A nanobody against a DUF7710 protein from Rothia

We start with a 114-residue nanobody set against a DUF7710 domain-containing protein from Rothia, possibly just one domain of it. All the structures and binding changes we will see are computed predictions, not experimental observations.

The target sequence is MDELYIWVVQGSSASFPSAIFSSREKAVRWIEKYKISGILSKYPLDISIYDWAITQGLFKPKRDDQKTPGFIQSFSTVHIEDSQYVDGVEEG

The starting nanobody is QVQLVETGGGLVQPGGSLRLSCTASGFTFSKYWVTWYRQAPGKQRELVAVISRKGSYTNYTDSVRGRFTISRDNTKNMVYLQMNSLKPEDTAVYYCNVHHLSSWGQGTQVTVSS

This is the structural model for those sequences.
């Protein structure tokens, strides 16, 4: 079974995401409807970004500090696919 | 490894100006929205300004609107924060960052005092 993904929208000035969708098309429709400016990101479902990056070969924890709860709970990576929107239009 | 480098801070009198610079290595910097943040002693890090990857969208926190200008030069892989009419309240360490990056640079200290 292929990995399932969700689509997360975080506004340009927001501290937190405001919407999560099961498909990119649903997310884009919502972004266009309200003319959202922000980031649309593709996240794997039921796996942390830390674990996902390791299983994808995108990150290998080599130091002990990279295995601590603090590191893991704040982990993210530029390898997360995202799209950027300005006033509901993807900035190409 | 992904790295962020902030430069251009310093000591300035109220009403003065500074220009901060931000660059990154280890990824294509020009593909990302860049945000400047600042952190004063004892306070949480706060958003100051944001710029879209092509520069077509910018936004600012209210306390700096009209005084600070964020810009970018993608040919030089640089993002700038021009700070005019500086006030003591602007004293902080300034950081740049991009979406999905959990590590921070050292920041650059801006001190506004008479």
């Amino acid at each position: 079974m292929d990995e399932l993904y969700i689509w997360v929208v975080q506004g340009s000035s927001a501290s937190f995401p405001s919407a999560i969708f099961s498909s990119r098309e649903k997310a884009v429709r919502w972004i266009e409807k309200y003319k959202i400016s922000g980031i649309l990101s593709k996240y794997p479902l039921d796996i942390s970004i830390y674990d996902w990056a390791i299983t994808q070969g995108l990150f290998k924890p080599k130091r002990d500090d990279q295995k601590t709860p603090g590191f893991i709970q704040s982990f993210s990576t530029v390898h997360i696919e995202d799209s950027q929107y300005v006033d509901g239009v993807e900035e190409g | 490894q992904v790295q962020l480098v902030e430069t251009g801070g310093g000591l300035v009198q109220p009403g003065g100006s500074l220009r901060l610079s931000c660059t990154a290595s280890g990824f294509t910097f020009s593909k990302y929205w860049v945000t400047w943040y600042r952190q004063a002693p004892g306070k949480q890090r706060e958003l100051v300004a944001v710029i879209s990857r092509k520069g077509s969208y910018t936004n600012y926190t209210d306390s700096v609107r009209g005084r600070f200008t964020i810009s970018r030069d993608n040919t030089k892989n640089m993002v700038y924060l021009q700070m005019n009419s500086l006030k003591p309240e602007d004293t902080a360490v300034y950081y740049c960052n991009v979406h999905h990056l959990s590590s921070w640079g050292q920041g650059t200290q801006v001190t506004v005092s008479s």

Numbering runs sequentially along each chain, without an antibody scheme. In CDR1, Y32 lies against target V78, while W33 covers target S12, S37, G38, I39 and Q84. CDR2 gathers around target E91, with Y57 reaching over to target S12, S37 and V86. In CDR3, H99 and H100 both hydrogen-bond to S41 on a target strand, and S102 rests on target F75. Each trial changes the current lead, which is initially this design.

Trial 1. The predicted effect of Y32F + G55A + Y57R on binding is positive. F32 gives up the hydroxyl that bonded to the backbone of target V78, but still packs there. Position 55, which only grazed target E91, now has no steady contact. R57 leaves target S12 and S37, stays on V86 and pairs its positive charge with E91. The binder's W33 also turns from target S12 and I39 toward E91. We cannot divide the credit here, and all three changes go into the current lead.

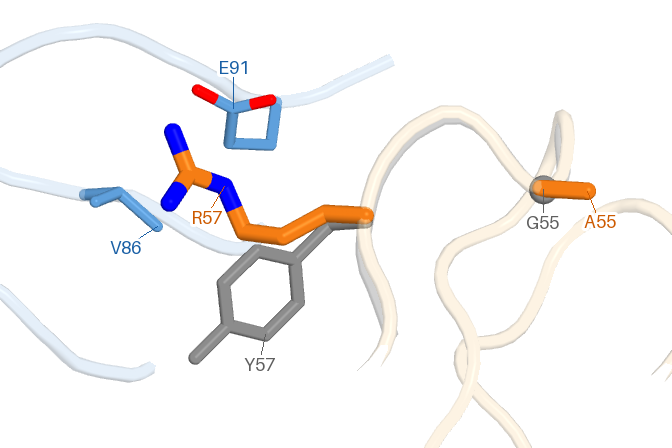
Y57R and G55A near target V86 and E91, the old binder laid onto the new pose, with old side chains gray, new ones orange and target residues blue. Each close-up shows one of several predicted models, with close polar atoms joined by dashes; only those that persist from model to model count as bonds in the text.

Trial 2. As a result of F27H + F32M + S102L, predicted affinity decreases sharply. No reliable pose emerges, so we reason from what is removed. Both phenylalanines packed on target V78, and S102 hydrogen-bonded to the backbone of target S76, which a leucine side chain cannot do. Any of these could matter.

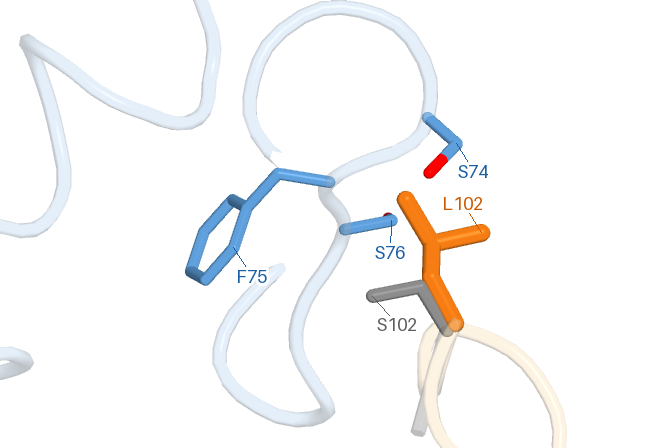
S102L beside target S74, F75 and S76, overlaid on the earlier pose.

Trial 3. Relative to the current lead, F27Y + S56R makes the modelled interaction much weaker. The first change adds a hydroxyl to a ring lying on target V78. The second puts a long cation where serine only brushed target E91. An acid nearby is apparently no guarantee that arginine will help, although without a dependable pose we cannot blame either change alone.

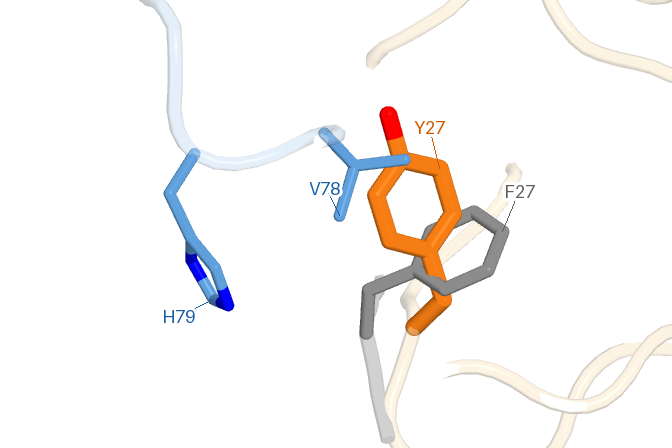
F27Y near target V78 and H79, overlaid on the earlier pose.

Trial 4. The predicted outcome of F27W + S102H is a large loss of binding. Both side chains grow, one at target V78 and the other at target F75 and S76, where the serine hydroxyl made a hydrogen bond. Crowding is plausible, but the variant's placement is too uncertain to show it.

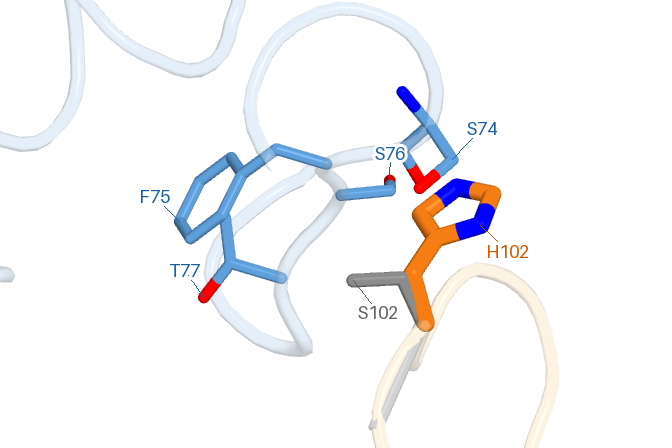
S102H by the target's S74 to T77 stretch, overlaid on the earlier pose.

Trial 5. With W33Q, expected affinity is badly compromised. The tryptophan hydrogen-bonded to target Q84 and packed against Q84, V86 and E91. Glutamine can hydrogen-bond too, but offers far less surface, and the model finds no convincing fit. In this lead, the broad ring seems to be an important support.

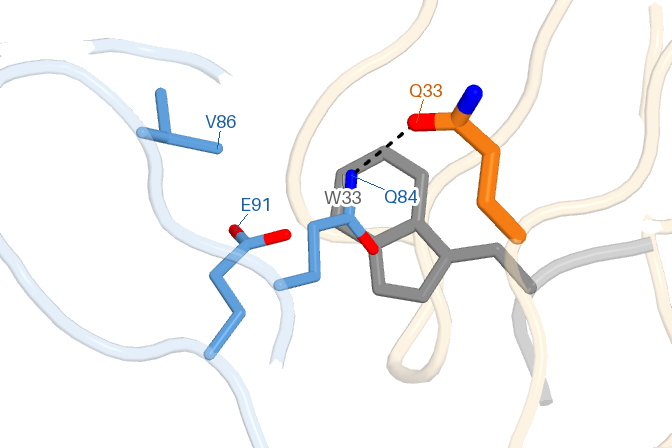
W33Q with target Q84, V86 and E91.

Trial 6. R57F + V98A likely makes the nanobody a looser binder than the current lead. Phenylalanine might still cover target V86, but it cannot keep arginine's salt bridge to target E91. V98 had little contact with target V78, so shrinking it could act through the shape of CDR3 instead. The pose is unresolved, and so is the cause.

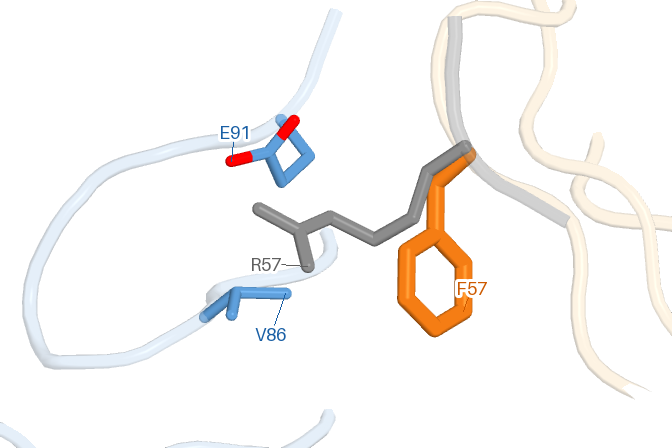
R57F near target V86 and E91, overlaid on the earlier pose.

Trial 7. The computed effect of R57I + V98L is strongly negative. Again a nonpolar residue replaces the partner of target E91, while position 98 now grows instead of shrinking. No trustworthy complex results. Since both trials alter both positions, neither tells us whether the salt bridge itself is needed.

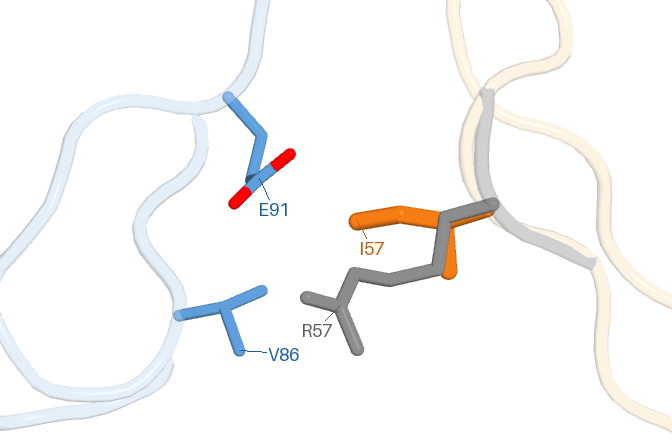
R57I near target V86 and E91, overlaid on the earlier pose.

Trial 8. With R57Y alone, predicted affinity holds about level. The salt bridge goes, the pose shifts, and the restored tyrosine hydrogen-bonds to target S12 and packs on S12, S37 and V86. The binder's W33 moves back toward target S12, losing its bond to Q84. So the salt bridge is dispensable when tyrosine supplies other contacts, and the gain in trial 1 may owe more to Y32F or G55A. The current lead keeps R57.

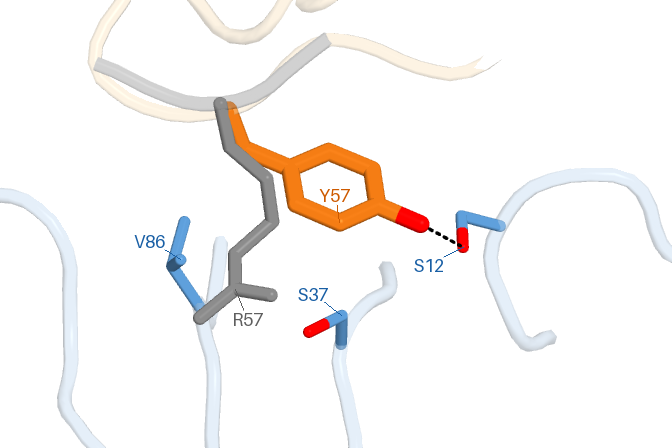
R57Y with target S12, S37 and V86, the old binder laid onto the new pose.

Trial 9. Compared with the current lead, L101F makes the predicted interaction weaker. Leucine packed on target V78, as the binder's F27 and F32 do. A rigid, larger ring may be hard to fit into that company, though we have no firm pose to confirm it.

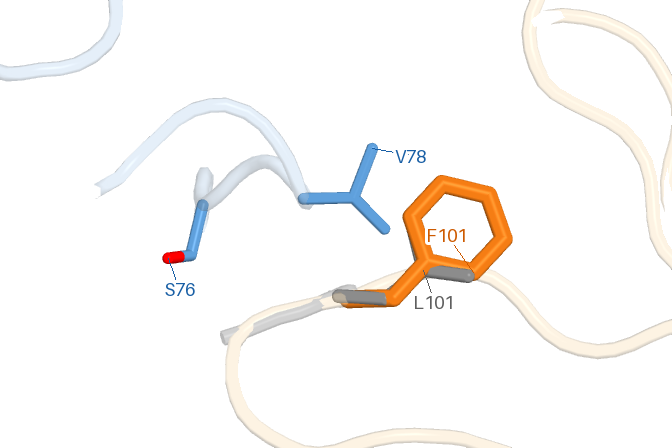
L101F beside target S76 and V78.

Trial 10. The outcome of F32M + S102V is a steep loss of computed binding. A flexible chain replaces the ring on target V78, and valine removes the hydroxyl that bonded to the backbone of target S76. The model cannot settle on a pose. This resembles trial 2, but shows that such a loss can occur with F27 intact.

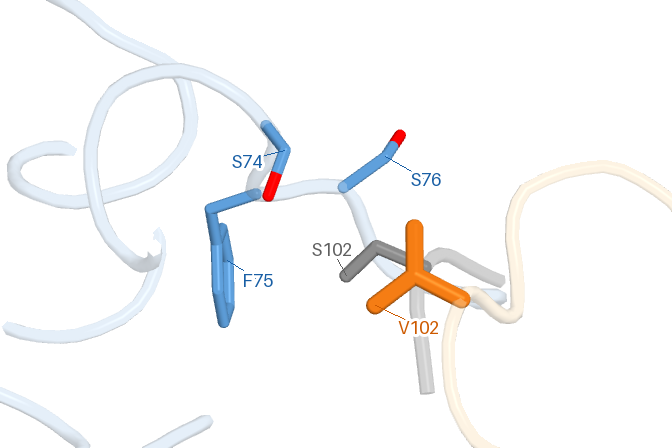
S102V beside target S74, F75 and S76.

Trial 11. Predicted affinity is compromised by R53V. Arginine formed a salt bridge with target D82, hydrogen-bonded to its backbone and packed on target G92. Valine has neither the charge nor the reach. The new pose is uncertain, but this single change suggests that a long, positive side chain suits this acidic part of the target.

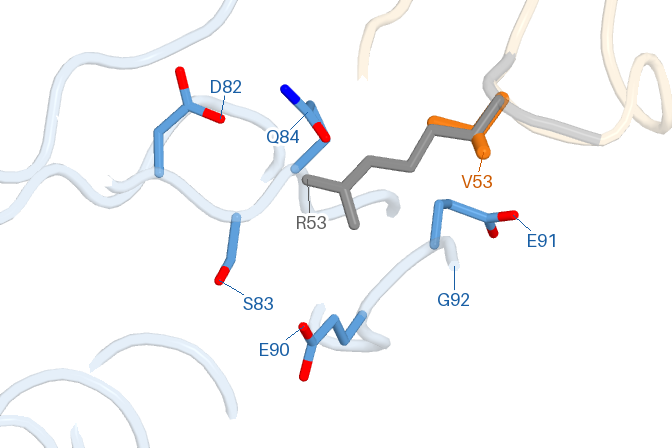
R53V among target D82, Q84, E91 and G92.

Trial 12. W33Q + R57Y likely makes a much tighter binder than the current lead. Q33 hydrogen-bonds to the side chain and backbone of target S12 and to target Q84, and packs on I39. Y57 trades the salt bridge for packing on target S12 and S37, keeping V86, while the binder's S52 picks up a hydrogen bond to target E91. Now recall that W33Q alone was very damaging and R57Y alone was neutral. Perhaps tyrosine supplies the packing around target S12 that lets the smaller amide settle into its hydrogen bonds. The pair is carried forward.

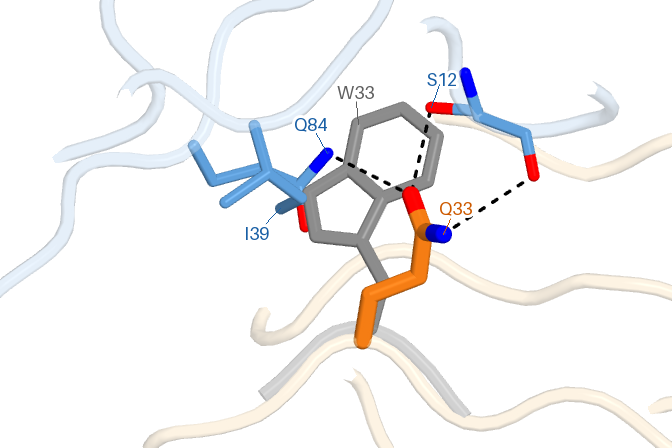
W33Q with target S12, I39 and Q84, the old binder laid onto the new pose.

Trial 13. The modelled effect of S52G + H100R on binding is strongly negative. Glycine removes the hydroxyl that bonded to target E91. H100 hydrogen-bonded to target S41, Y43 and D82 and packed on Y43 and I80, an arrangement that long, flexible arginine may struggle to copy. With no credible pose, either change could be responsible.

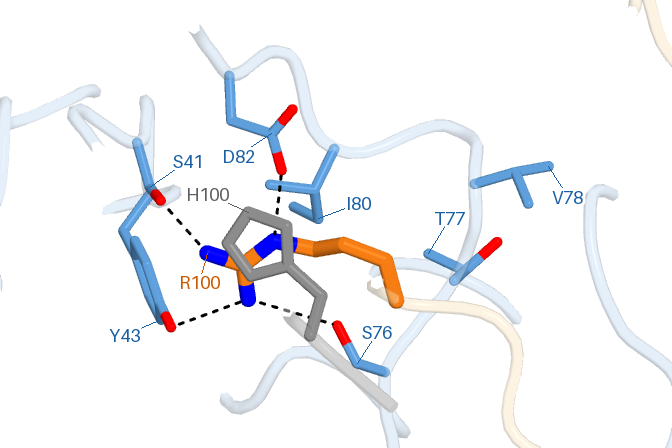
H100R among target S41, Y43, I80 and D82.

Trial 14. As a result of F32H, predicted affinity increases. Histidine packs on target V78 just as phenylalanine did, so the local contacts do not explain the gain. Elsewhere, H100 regains packing on target D82 and S102 on target F75, while R53 loses some contact with target S83 and Q84. The smaller, more polar ring may let CDR3 sit better. H32 joins the current lead.

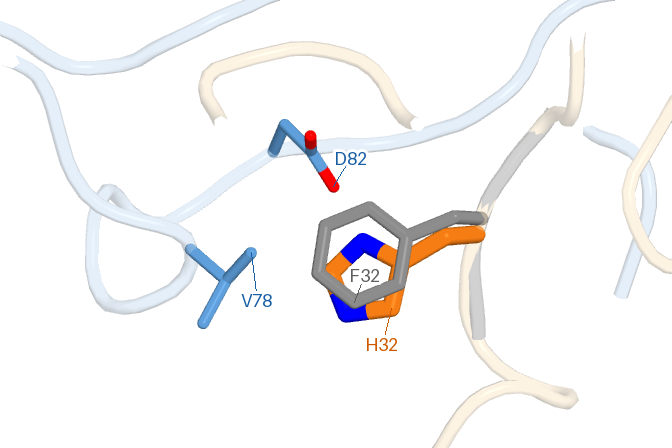
F32H near target V78 and D82.

Trial 15. Against the current lead, H32D + S52F + R53Q makes the expected interaction far weaker. A charged carboxylate replaces the ring on nonpolar target V78, a bulky ring replaces the serine bonded to target E91, and position 53 loses its positive charge. Each is a plausible liability, and no clear pose is available to separate them.

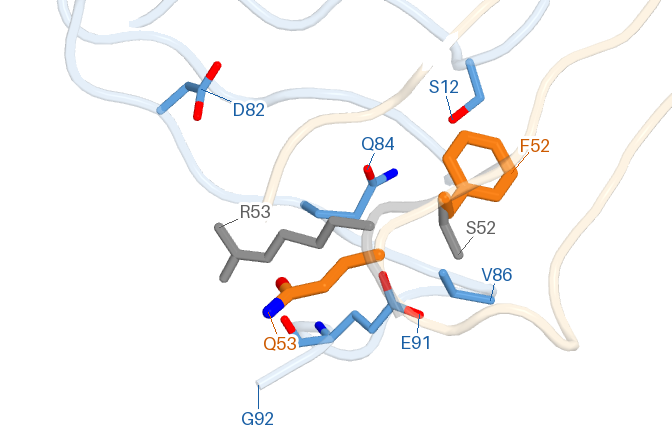
R53Q and S52F near target D82, Q84 and E91, overlaid on the earlier pose.

Trial 16. The predicted outcome of H99F + S102P is a loss of binding. F99 keeps histidine's packing on target Q10 and I39. Proline stays against target S76 but loses the hydrogen bond to its backbone and the contact with F75, and the binder's H100 slips off target D82. The visible losses point toward position 102, although H99F is not tested alone.

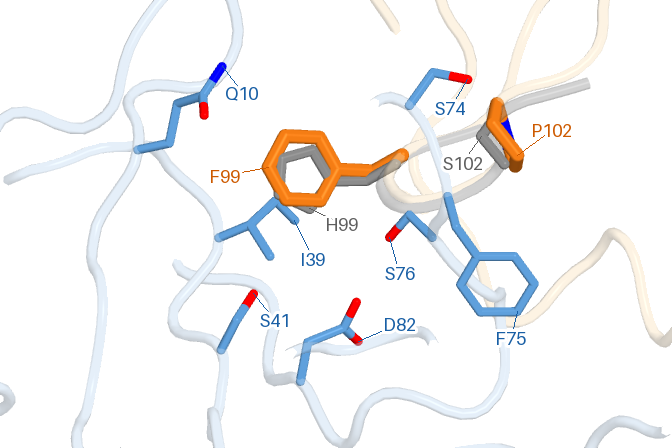
H99F and S102P with target Q10, I39, F75 and S76.

Trial 17. With K54T + S56N + S102T, computed affinity is severely compromised. Yet T54 and N56 both hydrogen-bond to target E91, and T102 still packs on target F75 and S76, moving its hydrogen bond from the backbone of S76 to that of S74. Lysine's charge near E91 is gone, as is the backbone bond from position 56, but the contacts hardly account for so large a drop.

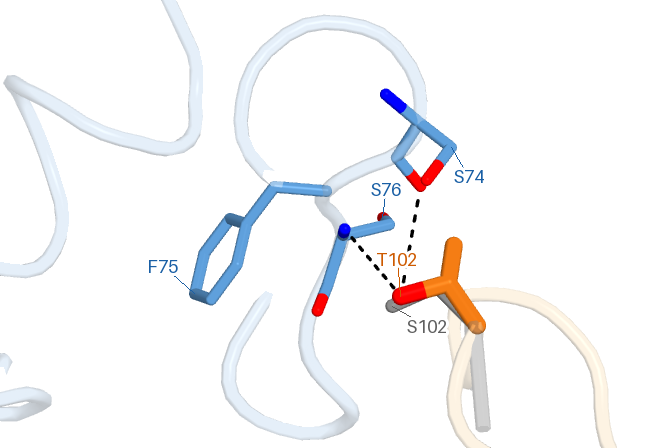
S102T beside target S74, F75 and S76.

Trial 18. S56G + L101E likely gives a tighter binder than the current lead. G56 loses the side-chain bond to target E91 but keeps the backbone one, and glycine's flexibility may suit this loop. E101 exchanges leucine's packing on target V78 for a hydrogen bond to its backbone. The binder's V98 now packs on V78, and S102 adds a backbone-to-backbone bond with target S76, while L47 leaves target S13. Both changes are kept, with the credit shared.

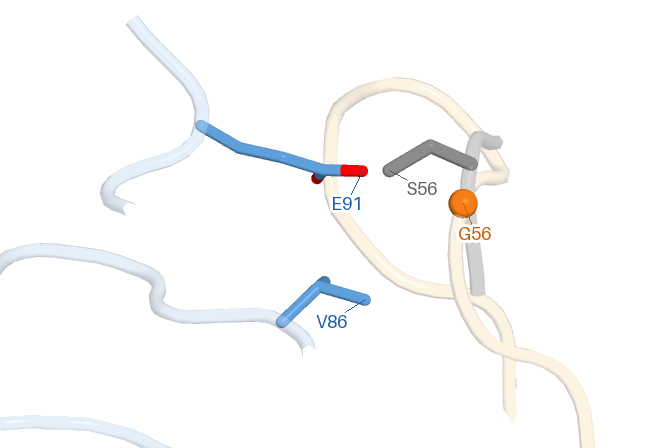
S56G near target V86 and E91.

That last variant is the best design overall, with a confidently modelled interface and predicted binding far better than at the start. It carries Y32H + W33Q + G55A + S56G + L101E, with position 57 back at tyrosine.

The final sequence is QVQLVETGGGLVQPGGSLRLSCTASGFTFSKHQVTWYRQAPGKQRELVAVISRKAGYTNYTDSVRGRFTISRDNTKNMVYLQMNSLKPEDTAVYYCNVHHESSWGQGTQVTVSS

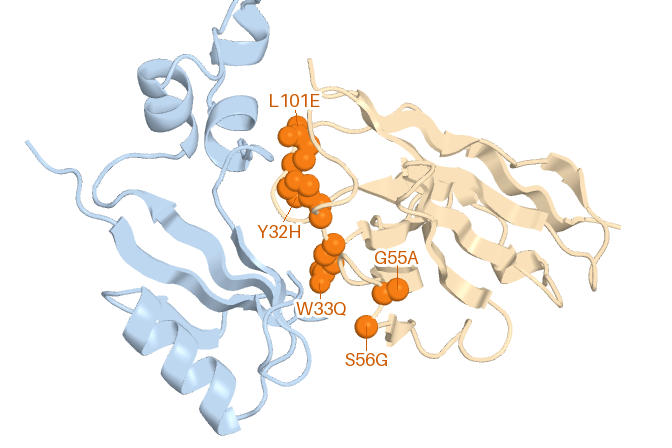
The whole final complex, target pale blue and binder pale orange, with side chains that differ from the start as orange spheres.

So what does this target want? Around its S12, I39 and Q84, the predictions favor a hydrogen-bonding glutamine at binder position 33, paired with tyrosine at 57. Near its acidic D82 and E91, they favor serine at 52, arginine at 53 and a CDR2 backbone free to bond to E91, with K54 retained and G56 in the best design.

At target V78, they favor packing from F27, V98 and a compact histidine ring at 32, with E101 reaching the target backbone. Binder H99 covers target Q10 and I39, H100 ties together target S41, Y43 and T77, and a small serine at 102 bonds to target S76.

The predictions argue against Q33 alongside R57, valine at 53 and phenylalanine at 101. Every variant replacing F27, S52, H100 or S102 also fares worse, but always with other changes present, so those warnings are less certain. Above all, judge positions 33 and 57 together, because the same glutamine is predicted to hurt with one partner and help greatly with another.